Researcher: What surface does the binder cover? The target is a TIGR04222 domain-containing membrane protein from Streptomyces, possibly just one domain of it.

Target sequence: MDSDATNRLAPHEIAFLRGGRRAAATVAVLALQARGAIGPGRGGTMRTTGPAHGAGTDLPALPQLTKTVHAALYRPAGMRQLLDREPVALALIDLRFELTVAGLLRVFPPGRTRAGRRTLRDLRDRHPLPATGRGLSFDDRLLAVALYGDRALTRLVPRFAREAGLLGRGGTTERELPQSWGGGSGGFSCGSV

Starting 63-residue minibinder: SLEEEMEKRKDDPKKLIDFIEEYIEKNKPSFEEARNILKEGYRYSKSFDIRMLEIMVELKKKA

Predicted complex (target, then binder):
């Protein structure tokens, strides 16, 4: 039994496993948007609109990535700029490390292990992409975005995804390249690659 | 002192990461302490994130 119930993957972790840094940050942004903590800015940007926590102490703690993303949006940013902000970059390295130690990602070349591909497949089998957003809880929408990316964004959260620039330029879908999980800036660190 | 040693090497990412790795091997900090040391090093040079992962994976194997 692999690190099962005590190490269940949260939506942002599933997103990282599926598509890396941008995918995880997208899920974090959506979680914040649902809480009224962020909203769209000008020209495909995001900005803070409220606190990250609800009133009181009985709400679940936000994941570290999600808290970090909220703090980083004190100045409006698009996704590319957000991913480059130091606190966010560090939180994403932590997430990458956790998934690597769990055996779901490779250090090099960056990407999913066989176990990571199996985990993602099993999750998708249990959670098919909904045909519509009608009747879905926000948690179910978030999980769908984590598992399916742009398809779920387009189907389930189209207005916010467009206004916040989550779908990329001209509707181009981000490909799953080794750089998506990290691996240095543009592959400079490895001459043979 | 640790911060001072990192600051001295901020312009040479290879020397910075080598120092951090040697520091960790010598002082044998807890896994969480080592993780924080690596993250502080990353603040000085963002060009060694793969090496950070290699070091952290090796530390986890030893734990």
């Amino acid at each position: 039994m692999d690190s099962d119930a005590t190490n269940r993957l949260a939506p942002h972790e599933i997103a990282f496993l599926r598509g890396g840094r941008r995918a995880a940050a997208t899920v974090a942004v959506l979680a914040l948007q649902a809480r009224g903590a962020i909203g769209p800015g000008r020209g495909g940007t995001m900005r803070t609109t409220g606190p990250a926590h609800g009133a009181g102490t009985d709400l679940p703690a936000l994941p570290q990535l999600t808290k970090t993303v909220h703090a980083a949006l004190y100045r409006p940013a698009g996704m590319r700029q957000l991913l480059d902000r130091e606190p966010v970059a560090l939180a994403l390295i932590d997430l990458r490390f956790e998934l690597t130690v769990a055996g779901l990602l490779r250090v090099f070349p960056p990407g999913r292990t066989r176990a990571g591909r199996r985990t993602l497949r099993d999750l998708r089998d249990r959670h098919p992409l909904p045909a519509t957003g009608r009747g879905l809880s926000f948690d179910d929408r978030l999980l769908a975005v984590a598992l399916y990316g742009d398809r779920a964004l387009t189907r389930l959260v189209p207005r916010f995804a467009r206004e916040a620039g989550l779908l990329g330029r001209g509707g181009t879908t981000e490909r799953e390249l080794p750089q998506s999980w990290g691996g240095g800036s543009g592959g400079f660190s490895c001459g043979s690659v | 002192s640790l911060e001072e040693e990192m600051e001295k090497r901020k312009d040479d990412p290879k020397k910075l990461i080598d120092f951090i790795e040697e520091y960790i091997e010598k002082n044998k900090p807890s896994f969480e302490e080592a993780r924080n040391i690596l993250k502080e090093g990353y603040r000085y040079s963002k060009s060694f994130d793969i090496r950070m992962l290699e070091i952290m994976v090796e530390l986890k194997k030893k734990a």

Modeller: It covers a helical face where the target's nonpolar A89, L90, I93, F97 and V101 lie among the charged E86, D94, R96 and E98. The binder's third helix runs along the stretch from E86 to E98, and its fourth lies against I93, R96, F97 and V101. The structures here are computed, and every verdict on binding is a prediction from a modelled interface, with nothing measured.

Researcher: What does D49E/I50Q do in the binder's fourth helix?

Modeller: It comes out far ahead of the start in the prediction and becomes the reference. D49 rested against the target's I93. The longer E49 keeps that contact, forms a salt bridge with R96 and reaches a glycine-rich target loop at G182 and the backbone of G183. I50 only grazed the target, whereas Q50 hydrogen-bonds to R96 and the backbone of V107. Both substitutions seem to bring polar groups within reach of partners, so neither gets sole credit.

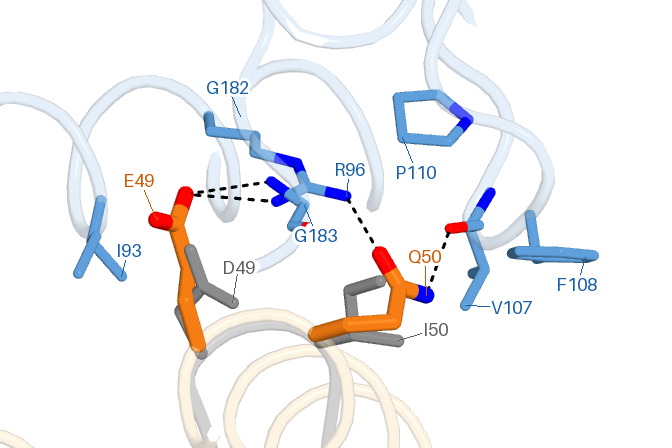
D49E/I50Q near target R96, V107 and G183, with old side chains in gray, new ones in orange and target residues in blue. The close-ups each come from a single predicted structure, whose polar contacts are dashed; only those that persist from model to model count as bonds in the text.

Researcher: And K39L/K46S, in the third helix and the following loop?

Modeller: That variant falls far behind in the prediction. K39 lay against the target's L90 and paired with D94. Leucine cannot bond to a carboxylate, and it hardly reaches L90 either. Position 46 is peripheral before and after, so I suspect the lost salt bridge.

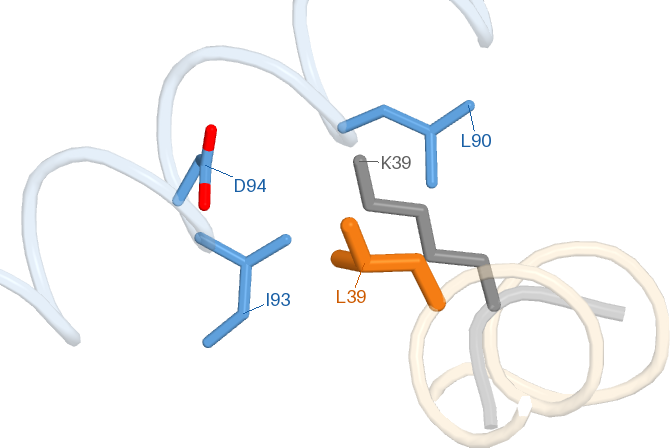
K39L beside target L90, I93 and D94.

Researcher: What about K39H/R43H, both in the third helix?

Modeller: The prediction puts it ahead, making it the new reference. H39 stays against the target's L90 and hydrogen-bonds to D94, while H43 hydrogen-bonds to E86. Each replaces a salt bridge, so neither acid appears to demand an ionic partner. The binder's Y42 also gains contact with E86.

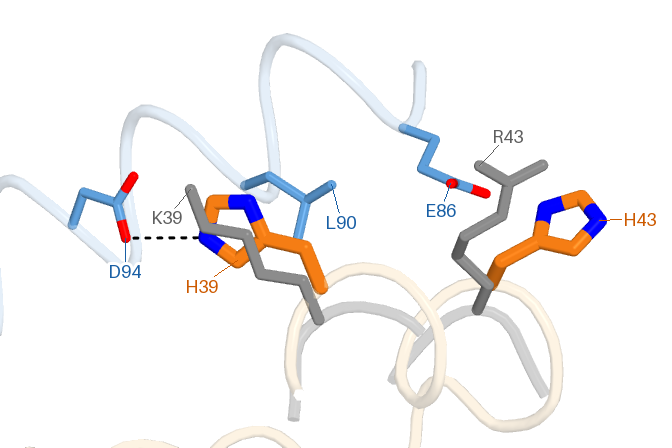
K39H/R43H with target E86, L90 and D94.

Researcher: How does R35M/Y42K fare on that same helix?

Modeller: It comes out far behind in the prediction. Y42 spread across the target's E86, A89, L90 and I93, but K42 meets only L90. R35 was just brushing D94, and M35 has no lasting contact. The likelier cost is the ring, whose broad face covers nonpolar surface that a slender lysine cannot.

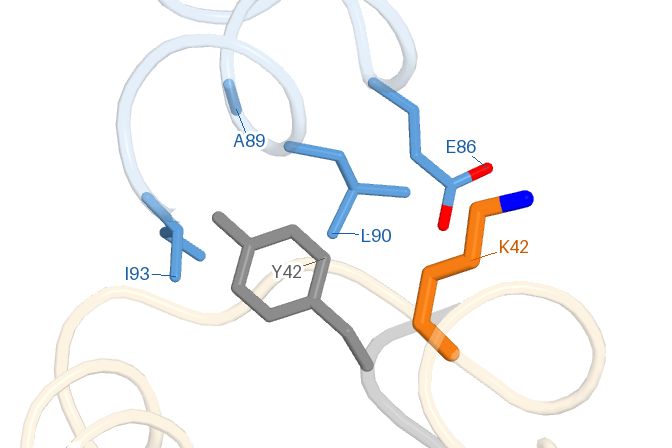
Y42K with target E86, A89, L90 and I93.

Researcher: And V57E/K60I, toward the end of the fourth helix?

Modeller: The prediction leaves it far behind the reference. V57 nestled against the target's F97 and V107, and E57 only skims them. I60 retains the contact K60 had with F97 but loses V101. A carboxylate probably suits this greasy patch poorly, though either substitution could contribute.

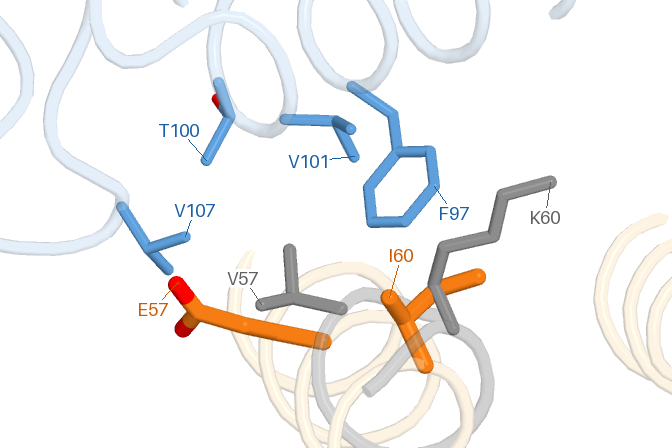
V57E/K60I with target F97, T100, V101 and V107.

Researcher: What happens with H43R/S47G, which restores the arginine and alters the binder's loop?

Modeller: It comes out ahead in the prediction and is carried forward as the reference. The contacts don't explain why. R43 lies against the target's E86 without the histidine's hydrogen bond, position 47 has no persistent contact either way, and E49 loses its salt bridge to R96. Glycine may ease the turn between the binder's helices, but that is conjecture.

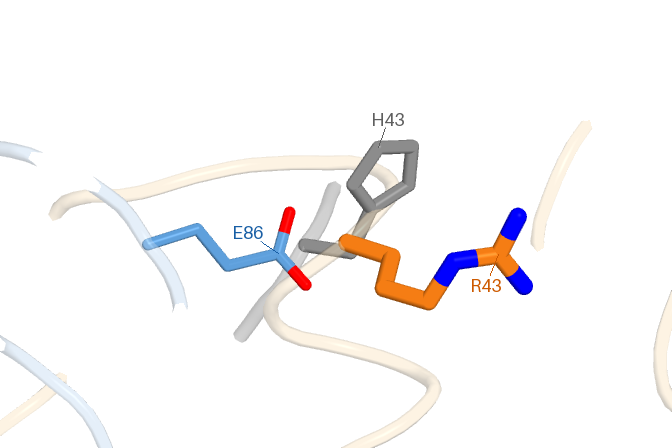
H43R beside target E86.

Researcher: What of F31Y/Y42H in the third helix?

Modeller: This pair lands far behind in the prediction. Y31 meets the target's F97 as F31 did. H42 gains a hydrogen bond to E86 and keeps L90 and I93, but gives up A89. Tyrosine's coverage may be worth more than the new bond, although the added hydroxyl at 31 could also cost something.

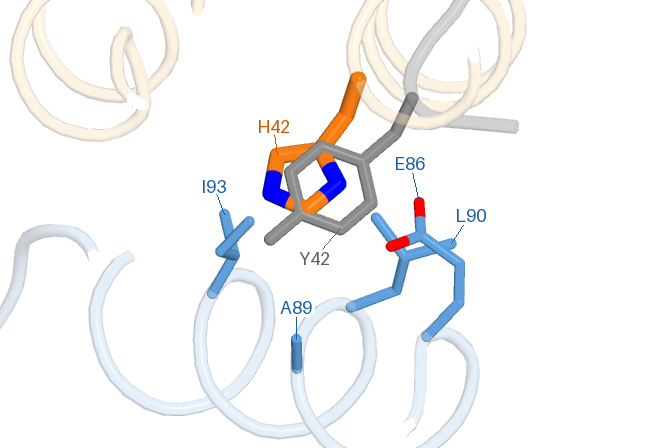
Y42H with target E86, A89, L90 and I93.

Researcher: And E54Q/V57L in the fourth helix?

Modeller: It comes out behind in the prediction. Q54 settles onto the target's V107, which E54 only brushed, and L57 adds T100 to valine's contacts with F97 and V107. Elsewhere, the binder's Y42 loses E86 while E49 regains its salt bridge. These mostly added contacts give no clear reason for the decline.

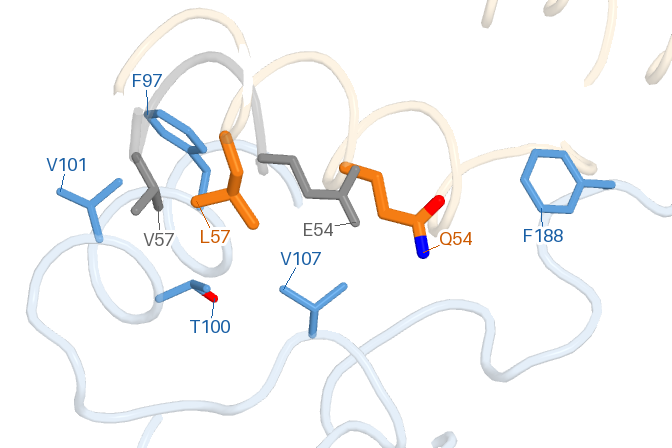
E54Q/V57L near target F97, T100 and V107.

Researcher: How about S30T/L53E, in a loop and the fourth helix?

Modeller: In the prediction, it drops far behind. Position 30 stays off the interface. L53 sat among the target's R96, F97 and V107. E53 gains a salt bridge to R96 and a hydrogen bond to T100, but loses F97, and the neighbouring Q50 and V57 lose their holds on R96 and V107, respectively. The new bonds probably fail to repay the cost of placing a charge in a nonpolar site.

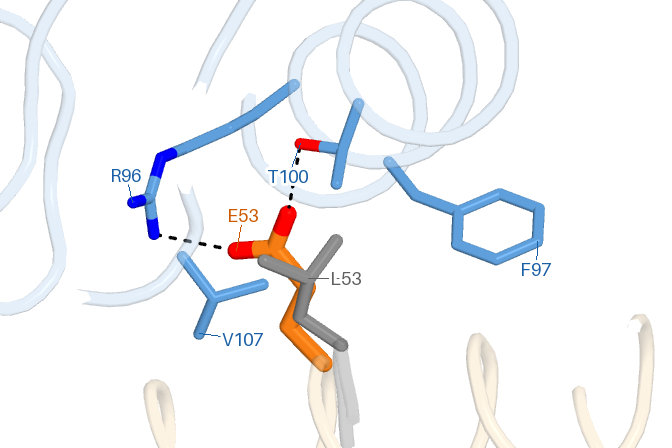
L53E among target R96, F97, T100 and V107.

Researcher: What does E49R/M52A do on that helix?

Modeller: It trails far behind in the prediction. R49 still meets the target's I93, but loses G183 and brings its positive charge close to the target's R21. Alanine is too short to reach I93 as M52 did. Repulsion and lost packing are both plausible causes.

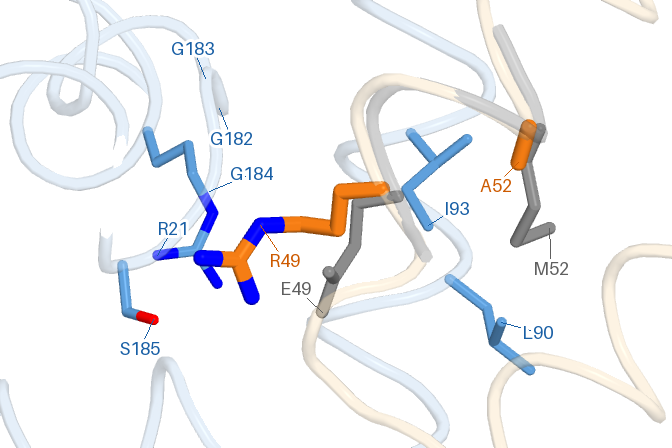
E49R/M52A near target R21, I93 and G183.

Researcher: And R43N/Q50E, one on each interface helix?

Modeller: The prediction places it far behind. The shorter N43 scarcely reaches the target's E86, where R43 rested. E50 forms a salt bridge with R96 but loses the bond to the V107 backbone. Glutamine's amide can donate a hydrogen bond and a charged glutamate cannot, which may explain that loss.

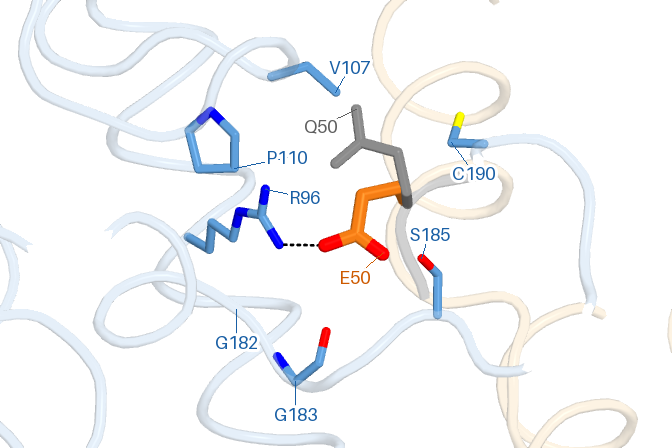
Q50E near target R96, V107 and G183.

Researcher: What about arginines in the loop and fourth helix, K46R/Q50R?

Modeller: That comes out about level in the prediction, so the reference stays. K46 only grazed the target's E86, whereas R46 bonds to both the side chain and backbone of D84. R50 gives up glutamine's hydrogen bonds to R96 and V107 and leans on F108. Gains and losses may cancel.

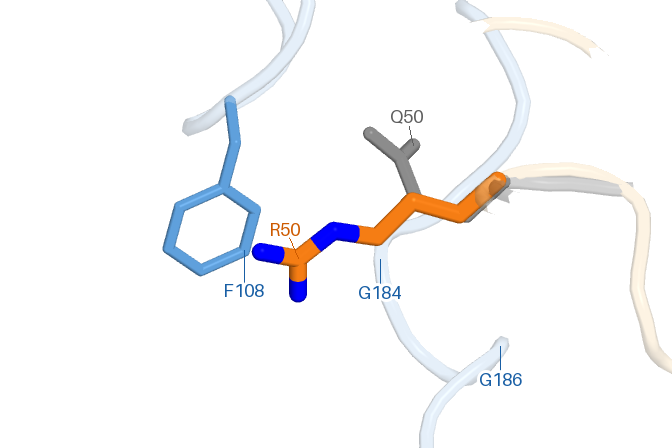
Q50R near target F108, G184 and G186, with the old binder laid onto the new pose.

Researcher: How does E49N/M56R do in the fourth helix?

Modeller: It ends up far behind in the prediction. N49 keeps the target's I93 and hydrogen-bonds to R96, but no longer reaches G183. R56 lies on F97, as M56 did, and adds a salt bridge to D94. Despite those bonds, the shorter reach at 49 or a charge beside the aromatic ring may be costly.

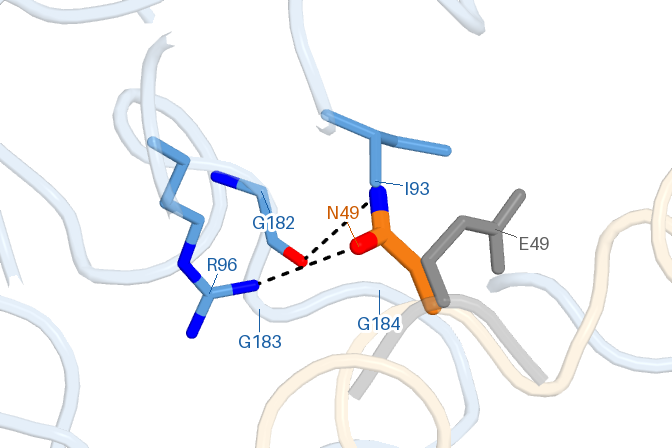
E49N with target I93, R96 and G183.

Researcher: And F31V/R35K in the third helix?

Modeller: The prediction has it roughly even, and the reference is unchanged. V31 still meets the target's F97. R35 has a salt bridge with D94 in the reference, while K35 simply rests against it, and the binder's K46 gains a salt bridge to E86. This end of the helix seems fairly tolerant, unless that gain hides a loss.

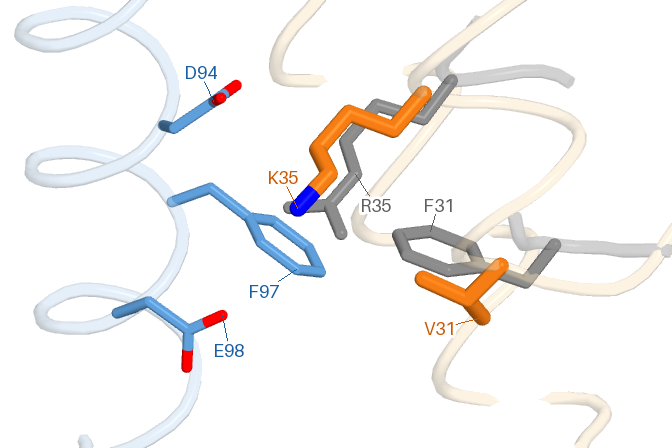
F31V/R35K with target D94, F97 and E98.

Researcher: What comes of Q50E/K60E in the fourth helix?

Modeller: It comes out far behind in the prediction. E50 pairs with the target's R96 and contacts V107 and F108, but again lacks the backbone hydrogen bond. E60 keeps F97 and adds V101, while the binder's V57 loses V107. Both variants containing Q50E fare poorly, which casts suspicion on an acid there, though neither isolates it.

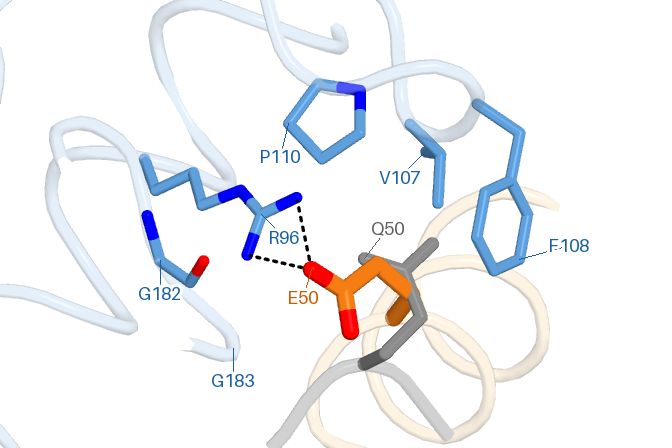
Q50E with target R96, V107 and F108.

Researcher: And H39V/K46Y, in the third helix and loop?

Modeller: The prediction sets it far behind. V39 keeps the target's L90 but cannot hydrogen-bond to D94 as H39 did, and the binder's Y42 loses E86 and A89. Y46, like the lysine, only grazes E86. Together with the K39L variant, this suggests that position 39 needs a polar partner for D94.

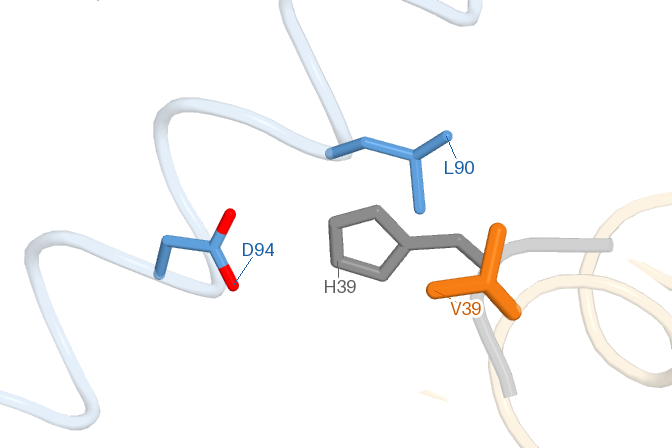
H39V beside target L90 and D94.

Researcher: Which design is best overall?

Modeller: The one carrying K39H/S47G/D49E/I50Q, with R43 restored. It comes out far ahead of the start in the prediction, and its modelled interface is confident.

Final sequence: SLEEEMEKRKDDPKKLIDFIEEYIEKNKPSFEEARNILHEGYRYSKGFEQRMLEIMVELKKKA

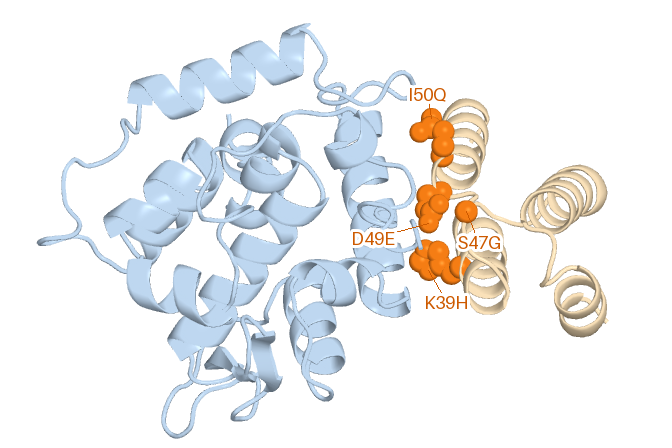
The final complex, with the target in pale blue, the binder in pale orange and side chains that differ from the start as orange spheres.

Researcher: So what does this target want from a binder?

Modeller: The substitutions came in pairs, so preferences at single positions are inferences. The predictions favor nonpolar cover for the target's A89, L90, I93, F97 and V107, supplied by the binder's Y42, M52, L53, M56 and V57, with F31 and K60 flanking F97.

Around that core, they favor polar side chains with the right reach: histidine or lysine at 39 for the target's D94, arginine or histidine at 43 for E86, glutamate at 49 toward the glycine-rich loop, and glutamine at 50 for R96 and the V107 backbone. Glycine at 47 is part of the best design, for unclear reasons, and positions 31 and 35 allow some variation.

They disfavor charges at 42, 53, 56 and 57, aliphatic residues at 39, truncation at 52, arginine at 49 near the target's R21, and glutamate at 50. On this surface, a new salt bridge does not reliably improve predicted binding when it comes at the expense of nonpolar packing or a backbone hydrogen bond.